Side-chain substitutions in a minibinder against ribosomal protein bS6c

The target is the small ribosomal subunit protein bS6c from Phaeocystis.

Target sequence: MRKELELYEIILLLDPNLIDNEVNNKIEFYQEFLMGKGSKVMVQNQGRKGLSYAIKKFEAANFIQIVFLGNGKLINLLNSTIRRDERVLRHIVTKLNKTF

Starting binder sequence: MDFEEIKKEFGFKDLEEDIIIAVAFNMRVYEKNPAEKVEERIEDIRKSKNYSEESKEKIIKMLEKVKKVLEKLEQ

Modelled complex:
Amino acid sequence: MRKELELYEIILLLDPNLIDNEVNNKIEFYQEFLMGKGSKVMVQNQGRKGLSYAIKKFEAANFIQIVFLGNGKLINLLNSTIRRDERVLRHIVTKLNKTF
Amino acid sequence: MDFEEIKKEFGFKDLEEDIIIAVAFNMRVYEKNPAEKVEERIEDIRKSKNYSEESKEKIIKMLEKVKKVLEKLEQ
Repeated sequence: MRKELELYEIILLLDPNLIDNEVNNKIEFYQEFLMGKGSKVMVQNQGRKGLSYAIKKFEAANFIQIVFLGNGKLINLLNSTIRRDERVLRHIVTKLNKTF
Repeated sequence: MDFEEIKKEFGFKDLEEDIIIAVAFNMRVYEKNPAEKVEERIEDIRKSKNYSEESKEKIIKMLEKVKKVLEKLEQ
């Protein structure tokens, strides 16, 4: 199982009304959450961006990138955690290829 | 440079180091001053009250590698 880790990216779209400290707290939460599960992970703040269409009536979001090593079990756990977080408007999971 | 060329340049052999490369590629596209942004992140980590010292060391070590890759890509 642990030998079958793959590289994943998750983009979180956070509530645009979060102030900088609150965004940073979310970054720290997901960083520690994944590290606590034994994952190698980096979390980046991509900044506040406008949306092409509204999501839950918001026209902007704070974009957070999470790049980590995981498997299906960790993805399911992370998805469950994200679904309980009301400040996350949407999330997108992508398995990354090694050829960019 | 692609993933394999960077891995050879820096002697990266582990899947964990693929995270470094992926982050560097993303920041290069997304950030105007990626290396400066990485240094800001490192200082934020050093000042954080929410990370253990062990976690800080791990995160900073990865960020320093990202910075080195970014500096190479900017040459």

All structures and binding effects described here come from computation rather than measurement.

Trial 1. Variant p.Arg41Ile is predicted to be strongly affinity-lowering. Arg41, in the binder's third helix, only grazes target Ile27, Gln31 and Val43, yet with isoleucine there the complex cannot be modeled reliably. Such light contacts do not explain so large an effect, though the position may need a polar side chain. The starting sequence remains the working design.

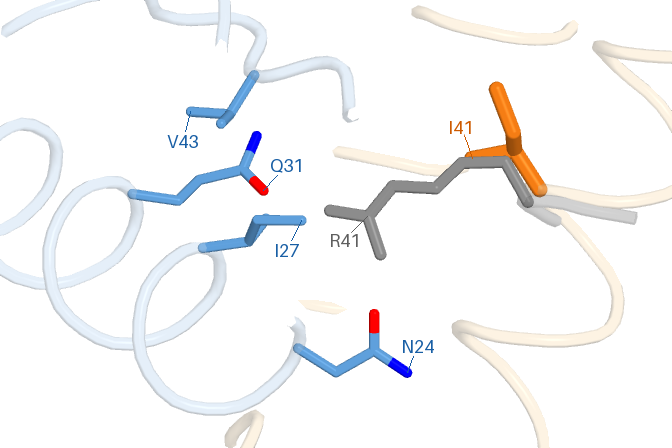
Close-up of p.Arg41Ile with target Asn24, Ile27, Gln31 and Val43, showing the old side chain in gray, the new one in orange and target residues in blue. These views use one predicted model apiece and draw its polar contacts as dashes; the text counts only contacts that most of the models share.

Trial 2. The p.Phe25Lys/p.Asn26Gly variant is predicted to bind the target worse than the working design. In the binder's second helix, Lys25 still lies against target Phe100, but Gly26 gives up the asparagine's hydrogen bond to target Gln46 and its contact with Gln65. Binder Asp18 also loses its salt bridge to target Lys98. Glycine tends to destabilize helices as well, although the effects of the two substitutions cannot be separated. Neither is kept.

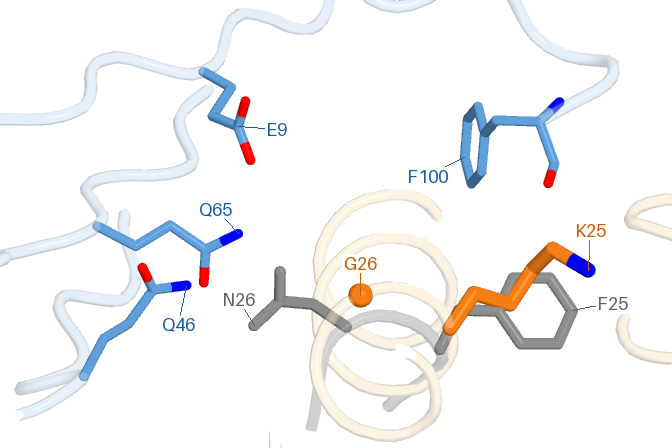
Close-up of p.Phe25Lys/p.Asn26Gly with target Glu9, Gln46, Gln65 and Phe100.

Trial 3. Modeled here is p.Tyr30Asn/p.Arg41Glu, which appears to leave binding essentially unaffected. Binder Tyr30 rests against target Gln46, which the smaller asparagine scarcely reaches, while the new Glu41 hydrogen-bonds to target Gln44. The loss and the gain may offset each other. Since a charge reversal is tolerated where isoleucine is not, polarity seems to matter more than positive charge at position 41. The working design is unchanged.

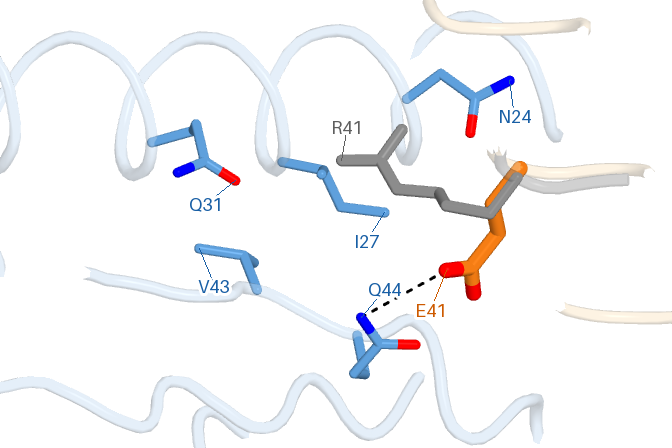
Close-up of p.Arg41Glu with target Asn24, Ile27, Gln31, Val43 and Gln44.

Trial 4. With p.Ser48Asn introduced, the predicted affinity holds steady. Ser48, in the loop before the binder's fourth helix, hydrogen-bonds to target Glu28, whereas asparagine only brushes it. That bond seems dispensable, perhaps because binder Asn50 also bonds to Glu28. Serine stays.

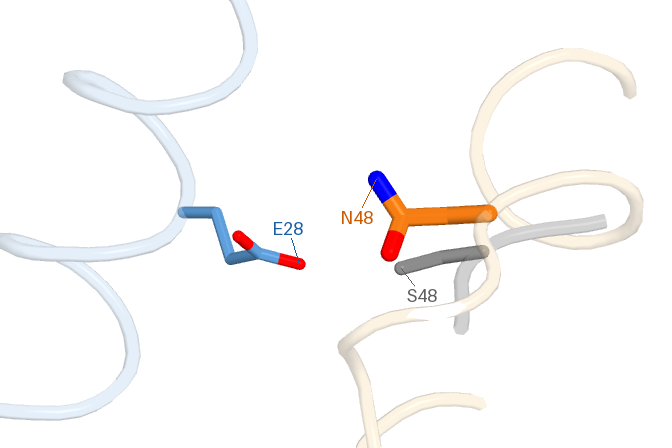
Close-up of p.Ser48Asn with target Glu28.

Trial 5. With p.Lys58Glu, the binder is expected to hold the target more firmly. Lys58, in the binder's fourth helix, leans on target Met35. Glutamate preserves that contact and adds a salt bridge to target Lys40. The gain plausibly comes from placing a negative charge, instead of another positive one, near that lysine. This variant becomes the working design.

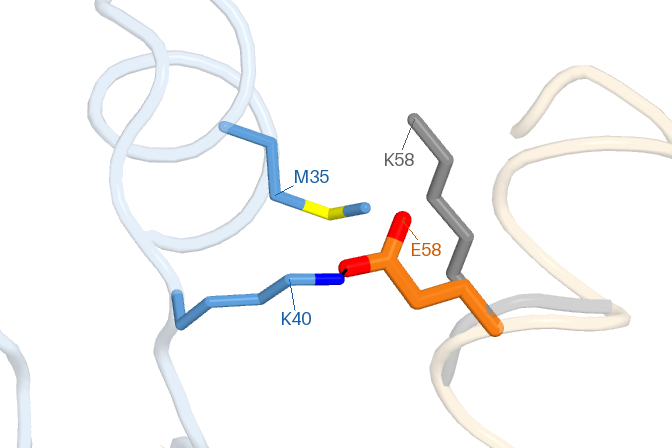
Close-up of p.Lys58Glu with target Met35 and Lys40.

Trial 6. Variant p.Glu16Asp is predicted to be affinity-preserving. Glu16, early in the binder's second helix, touches target Lys40 and Leu69. Aspartate carries the same charge on a shorter side chain and reaches only Lys40, so the contact with Leu69 appears to contribute little. The substitution is not adopted.

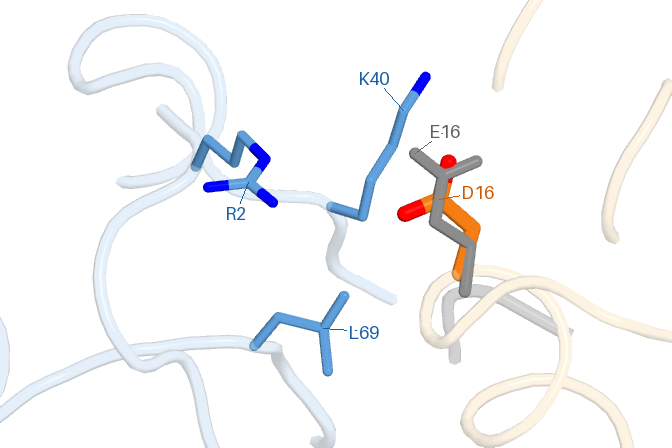
Close-up of p.Glu16Asp with target Arg2, Lys40 and Leu69.

Trial 7. The p.Met62Val variant comes out as a worse binder than the working design in the prediction. Both side chains touch target Met42 from the binder's fourth helix, but their neighbors shift. Binder Ile59 gains contact with Met42, while binder Ile19 and Val66 lose it and binder Val23 parts from target Val67. Short, branched valine probably fills this hydrophobic cluster less well than flexible methionine. Met62 is retained.

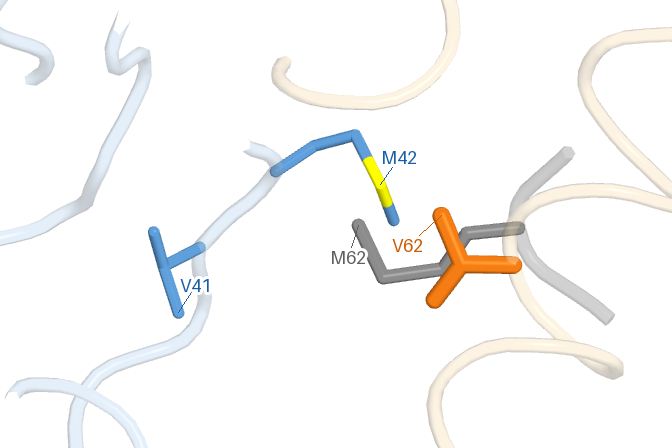
Close-up of p.Met62Val with target Val41 and Met42.

Trial 8. When p.Ser48Arg is modeled, it appears to impair binding. The binder's loop trades its serine hydrogen bond to target Glu28 for a salt bridge, so the contacts alone do not account for the decline. Because asparagine is tolerated here, arginine may simply be too bulky, or too costly to hold in place. The working design keeps Ser48.

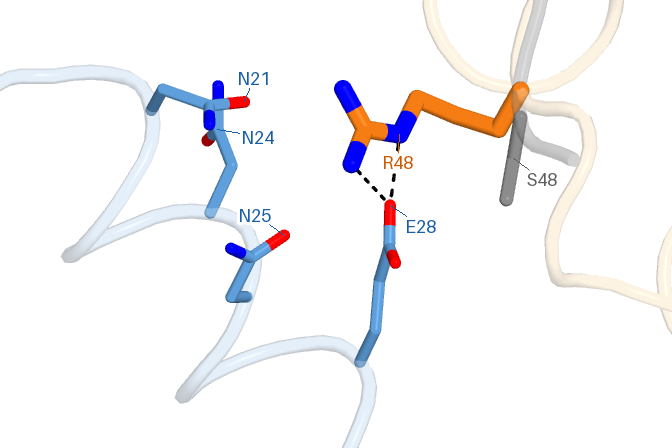
Close-up of p.Ser48Arg with target Asn21, Asn24, Asn25 and Glu28.

Trial 9. With p.Leu63Trp introduced, the computed affinity rises. Leu63, in the binder's fourth helix, meets only target Met42, while tryptophan extends to Gln44 too. Binder Asn26 now hydrogen-bonds to that glutamine, and binder Met27 touches it in place of Val23, although the bond from binder Ser55 to target Glu32 is lost. The broad ring likely covers this target strand more completely. Trp63 joins the working design.

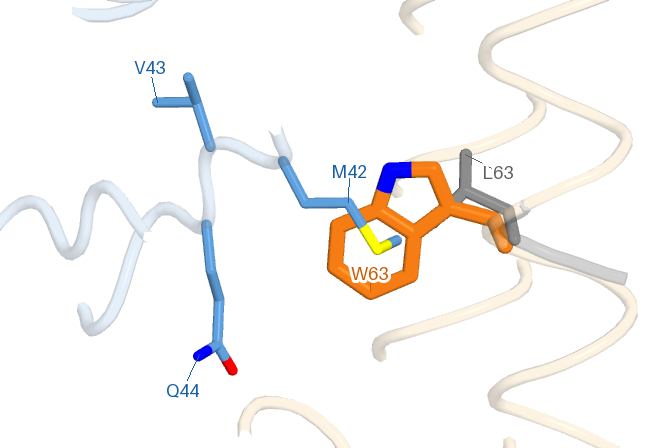
Close-up of p.Leu63Trp with target Met42, Val43 and Gln44.

Trial 10. With p.Ile19Trp, the binder is predicted to grip the target far less firmly. Ile19, in the binder's second helix, nestles among target Lys40, Met42, Val67, Phe68 and Leu69. The tryptophan variant yields no trustworthy bound arrangement. A site already this well filled presumably has no room for a large ring, and the substitution is discarded.

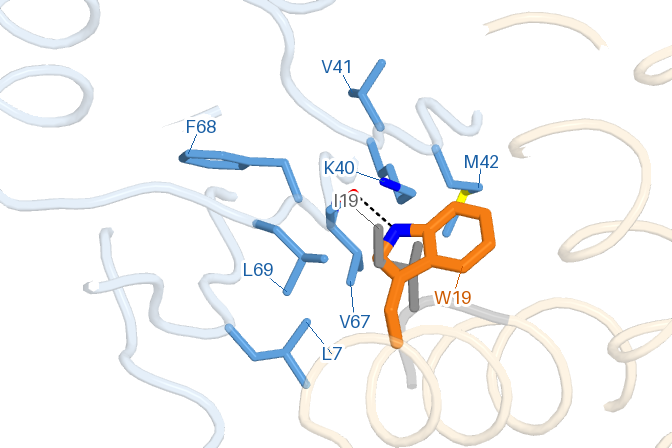
Close-up of p.Ile19Trp with target Leu7, Lys40, Val41, Met42, Val67, Phe68 and Leu69.

Trial 11. Variant p.Ile20Val/p.Phe25Leu is predicted to be affinity-enhancing. Both substitutions shrink hydrophobic side chains in the binder's second helix. Position 20 skims target Met42 before and after, and Leu25 meets target Phe100 as phenylalanine does. Binder Ala22 gains contact with Phe100, while binder Leu15 loses target Leu5. The helix may settle better against Phe100, but neither substitution can be credited alone. Both are carried forward.

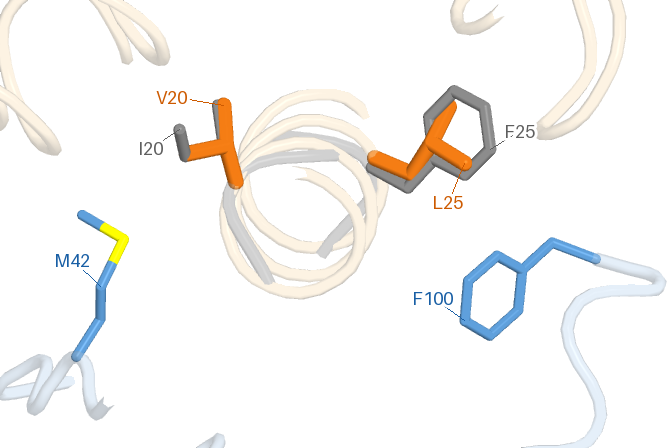
Close-up of p.Ile20Val/p.Phe25Leu with target Met42 and Phe100.

Trial 12. The p.Phe3Trp/p.Glu58Met/p.Trp63Tyr variant is computed to be a worse binder than the working design. In the binder's first helix, Trp3 keeps target Lys98 but exchanges Phe100 for Leu7, and binder Ala22 and Leu25 also lose Phe100. Met58 forfeits the salt bridge to target Lys40 and the contact with Met35. Tyr63 keeps the tryptophan's contacts and adds hydrogen bonds to target Gln44 and the Val43 backbone. The losses seem to outweigh these bonds, though no single substitution can be blamed. None is kept.

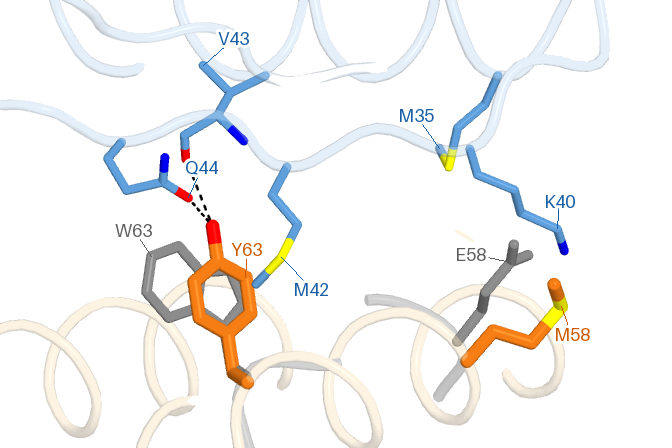
Close-up of p.Glu58Met/p.Trp63Tyr with target Met35, Lys40, Met42, Val43 and Gln44.

Trial 13. The model of p.Leu15Pro/p.Glu31Gln/p.Asn33Ile suggests enhanced binding. Pro15, near the start of the binder's second helix, largely withdraws from target Leu69. At the other end, binder Glu31 only grazes target Gln44 and Gln46, whereas glutamine rests on Gln46 and hydrogen-bonds to target Lys49. Ile33, in the following loop, brushes target Gln44 and Asn45, where asparagine has no lasting contact. Binder Arg41 gains a hydrogen bond to target Asn24, while binder Glu16 loses a salt bridge to target Lys40. The glutamine's contacts could explain the gain, but it is not tested alone. All three enter the working design.

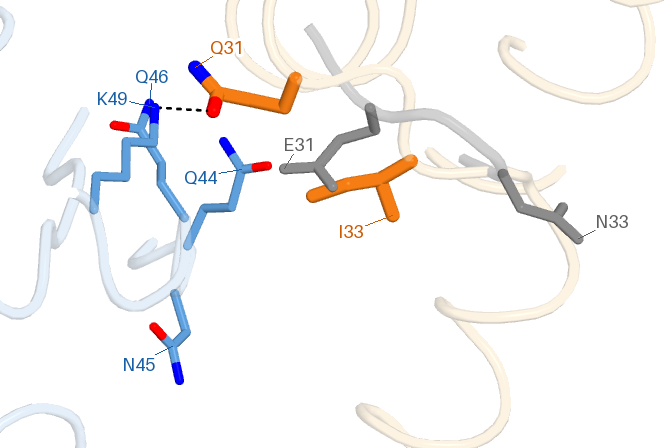
Close-up of p.Glu31Gln/p.Asn33Ile with target Gln44, Asn45, Gln46 and Lys49.

Trial 14. With p.Ile19Val introduced, the modeled affinity stays about level. Valine retains contact with target Met42, Val67, Phe68 and Leu69, exchanging Lys40 for Val41. Like isoleucine, it branches at the beta carbon, and this similar shape probably lets it sit in the same site. The working design keeps Ile19.

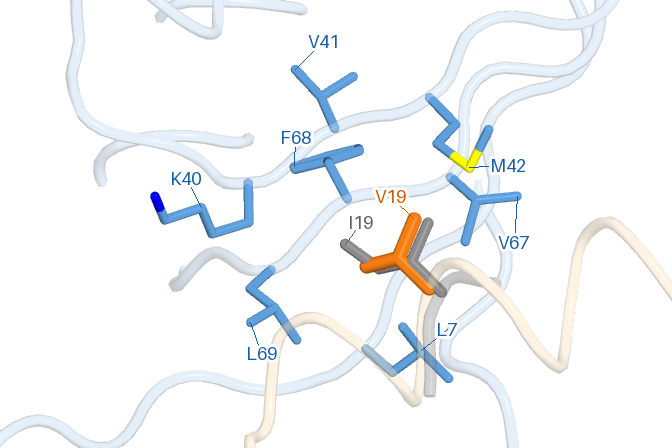
Close-up of p.Ile19Val with target Leu7, Lys40, Val41, Met42, Val67, Phe68 and Leu69.

Trial 15. With p.Glu16Asp/p.Ile19Leu, the binder is expected to hold the target much less firmly. Asp16 still touches target Lys40, but Leu19 picks up target Leu7 and Val41 and loses Phe68 and Leu69. Farther along the helix, binder Asn26 loses its bond to target Gln44 and its contact with Gln65. As p.Glu16Asp alone is neutral in an earlier background, leucine is the likelier cause, suggesting that branching matters as well as size. Both substitutions are dropped.

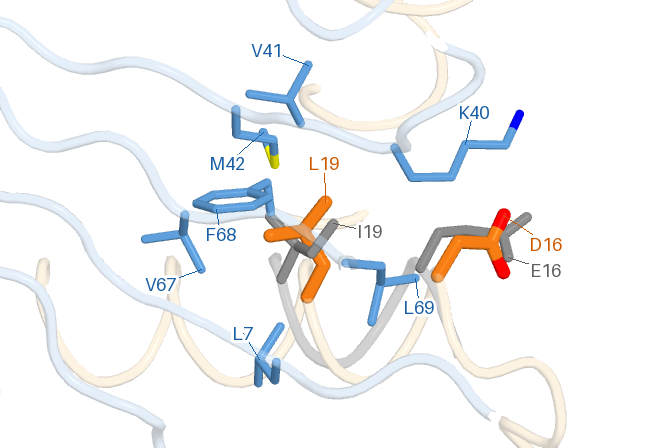
Close-up of p.Glu16Asp/p.Ile19Leu with target Leu7, Lys40, Val41, Met42, Val67, Phe68 and Leu69.

Trial 16. Variant p.Val29Arg is classed as affinity-preserving by the prediction. Val29, in the binder's second helix, makes no consistent contact with the target, and arginine only just reaches target Phe100. Binder Phe3 gains a backbone hydrogen bond with Phe100, while binder Arg41 loses its bond to target Asn24. Position 29 seems peripheral, and valine stays.

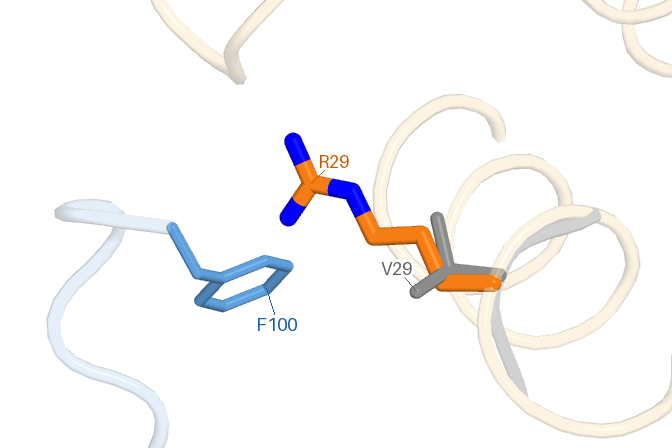
Close-up of p.Val29Arg with target Phe100.

Trial 17. The p.Ser55Asn variant is predicted to bind about as well as the working design. Both side chains hydrogen-bond to target Glu32 from the binder's fourth helix, and asparagine also touches target Met35. Either small polar residue apparently serves, with the added contact bringing no clear benefit. Ser55 is retained.

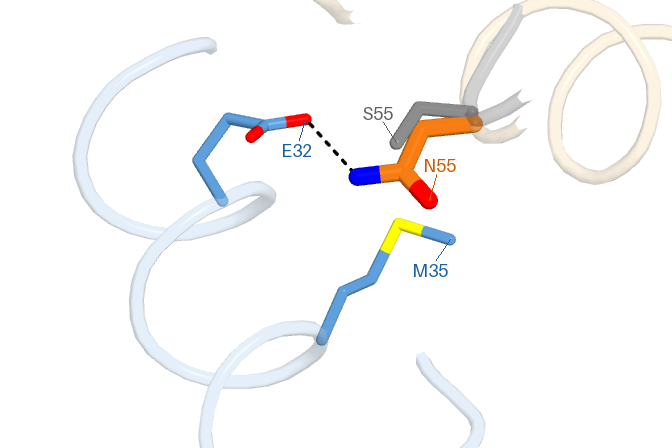
Close-up of p.Ser55Asn with target Glu32 and Met35.

Trial 18. Modeled in this case is p.Tyr30Phe, and binding appears unaffected. In the working design, binder Tyr30 no longer makes a stable contact with the target, and phenylalanine merely skims target Phe100. The hydroxyl thus seems to do little for the interface. The working design stands.

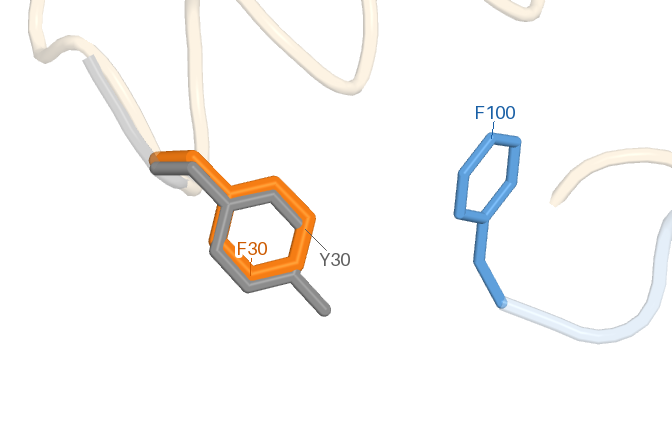
Close-up of p.Tyr30Phe with target Phe100.

The best design overall is the one reached in trial 13, carrying p.Leu15Pro/p.Ile20Val/p.Phe25Leu/p.Glu31Gln/p.Asn33Ile/p.Lys58Glu/p.Leu63Trp. It is predicted to bind far better than the starting design, with a confidently modeled interface.

Final binder sequence: MDFEEIKKEFGFKDPEEDIVIAVALNMRVYQKIPAEKVEERIEDIRKSKNYSEESKEEIIKMWEKVKKVLEKLEQ

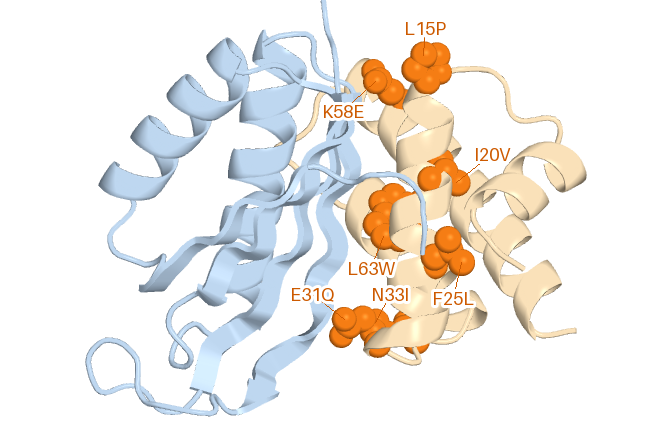
The whole final complex, with the target in pale blue, the binder in pale orange and the side chains that differ from the start as orange spheres.

The predictions favor a closely fitted hydrophobic cluster over target Met42 and Val67, formed by binder positions 19, 23, 62, 63 and 66. They prefer isoleucine or valine at 19, methionine over valine at 62, and tryptophan over leucine at 63, where the ring also covers target Gln44.

Around this cluster, they favor glutamate at binder position 58 to pair with target Lys40. The best model also has binder Asn26 bonding to target Gln44 and Gln46, binder Gln31 bonding to target Lys49, and binder Leu25 against target Phe100, though these positions are varied only alongside others. Small polar side chains suit binder positions 48 and 55, facing target Glu28 and Glu32, while positions 29 and 30 tolerate the changes tried.

The predictions argue against tryptophan and probably leucine at binder position 19, isoleucine in place of a charged residue at 41, and arginine at 48. A new salt bridge or hydrogen bond does not by itself ensure better predicted binding, so it should be weighed against the fit of the surrounding side chains.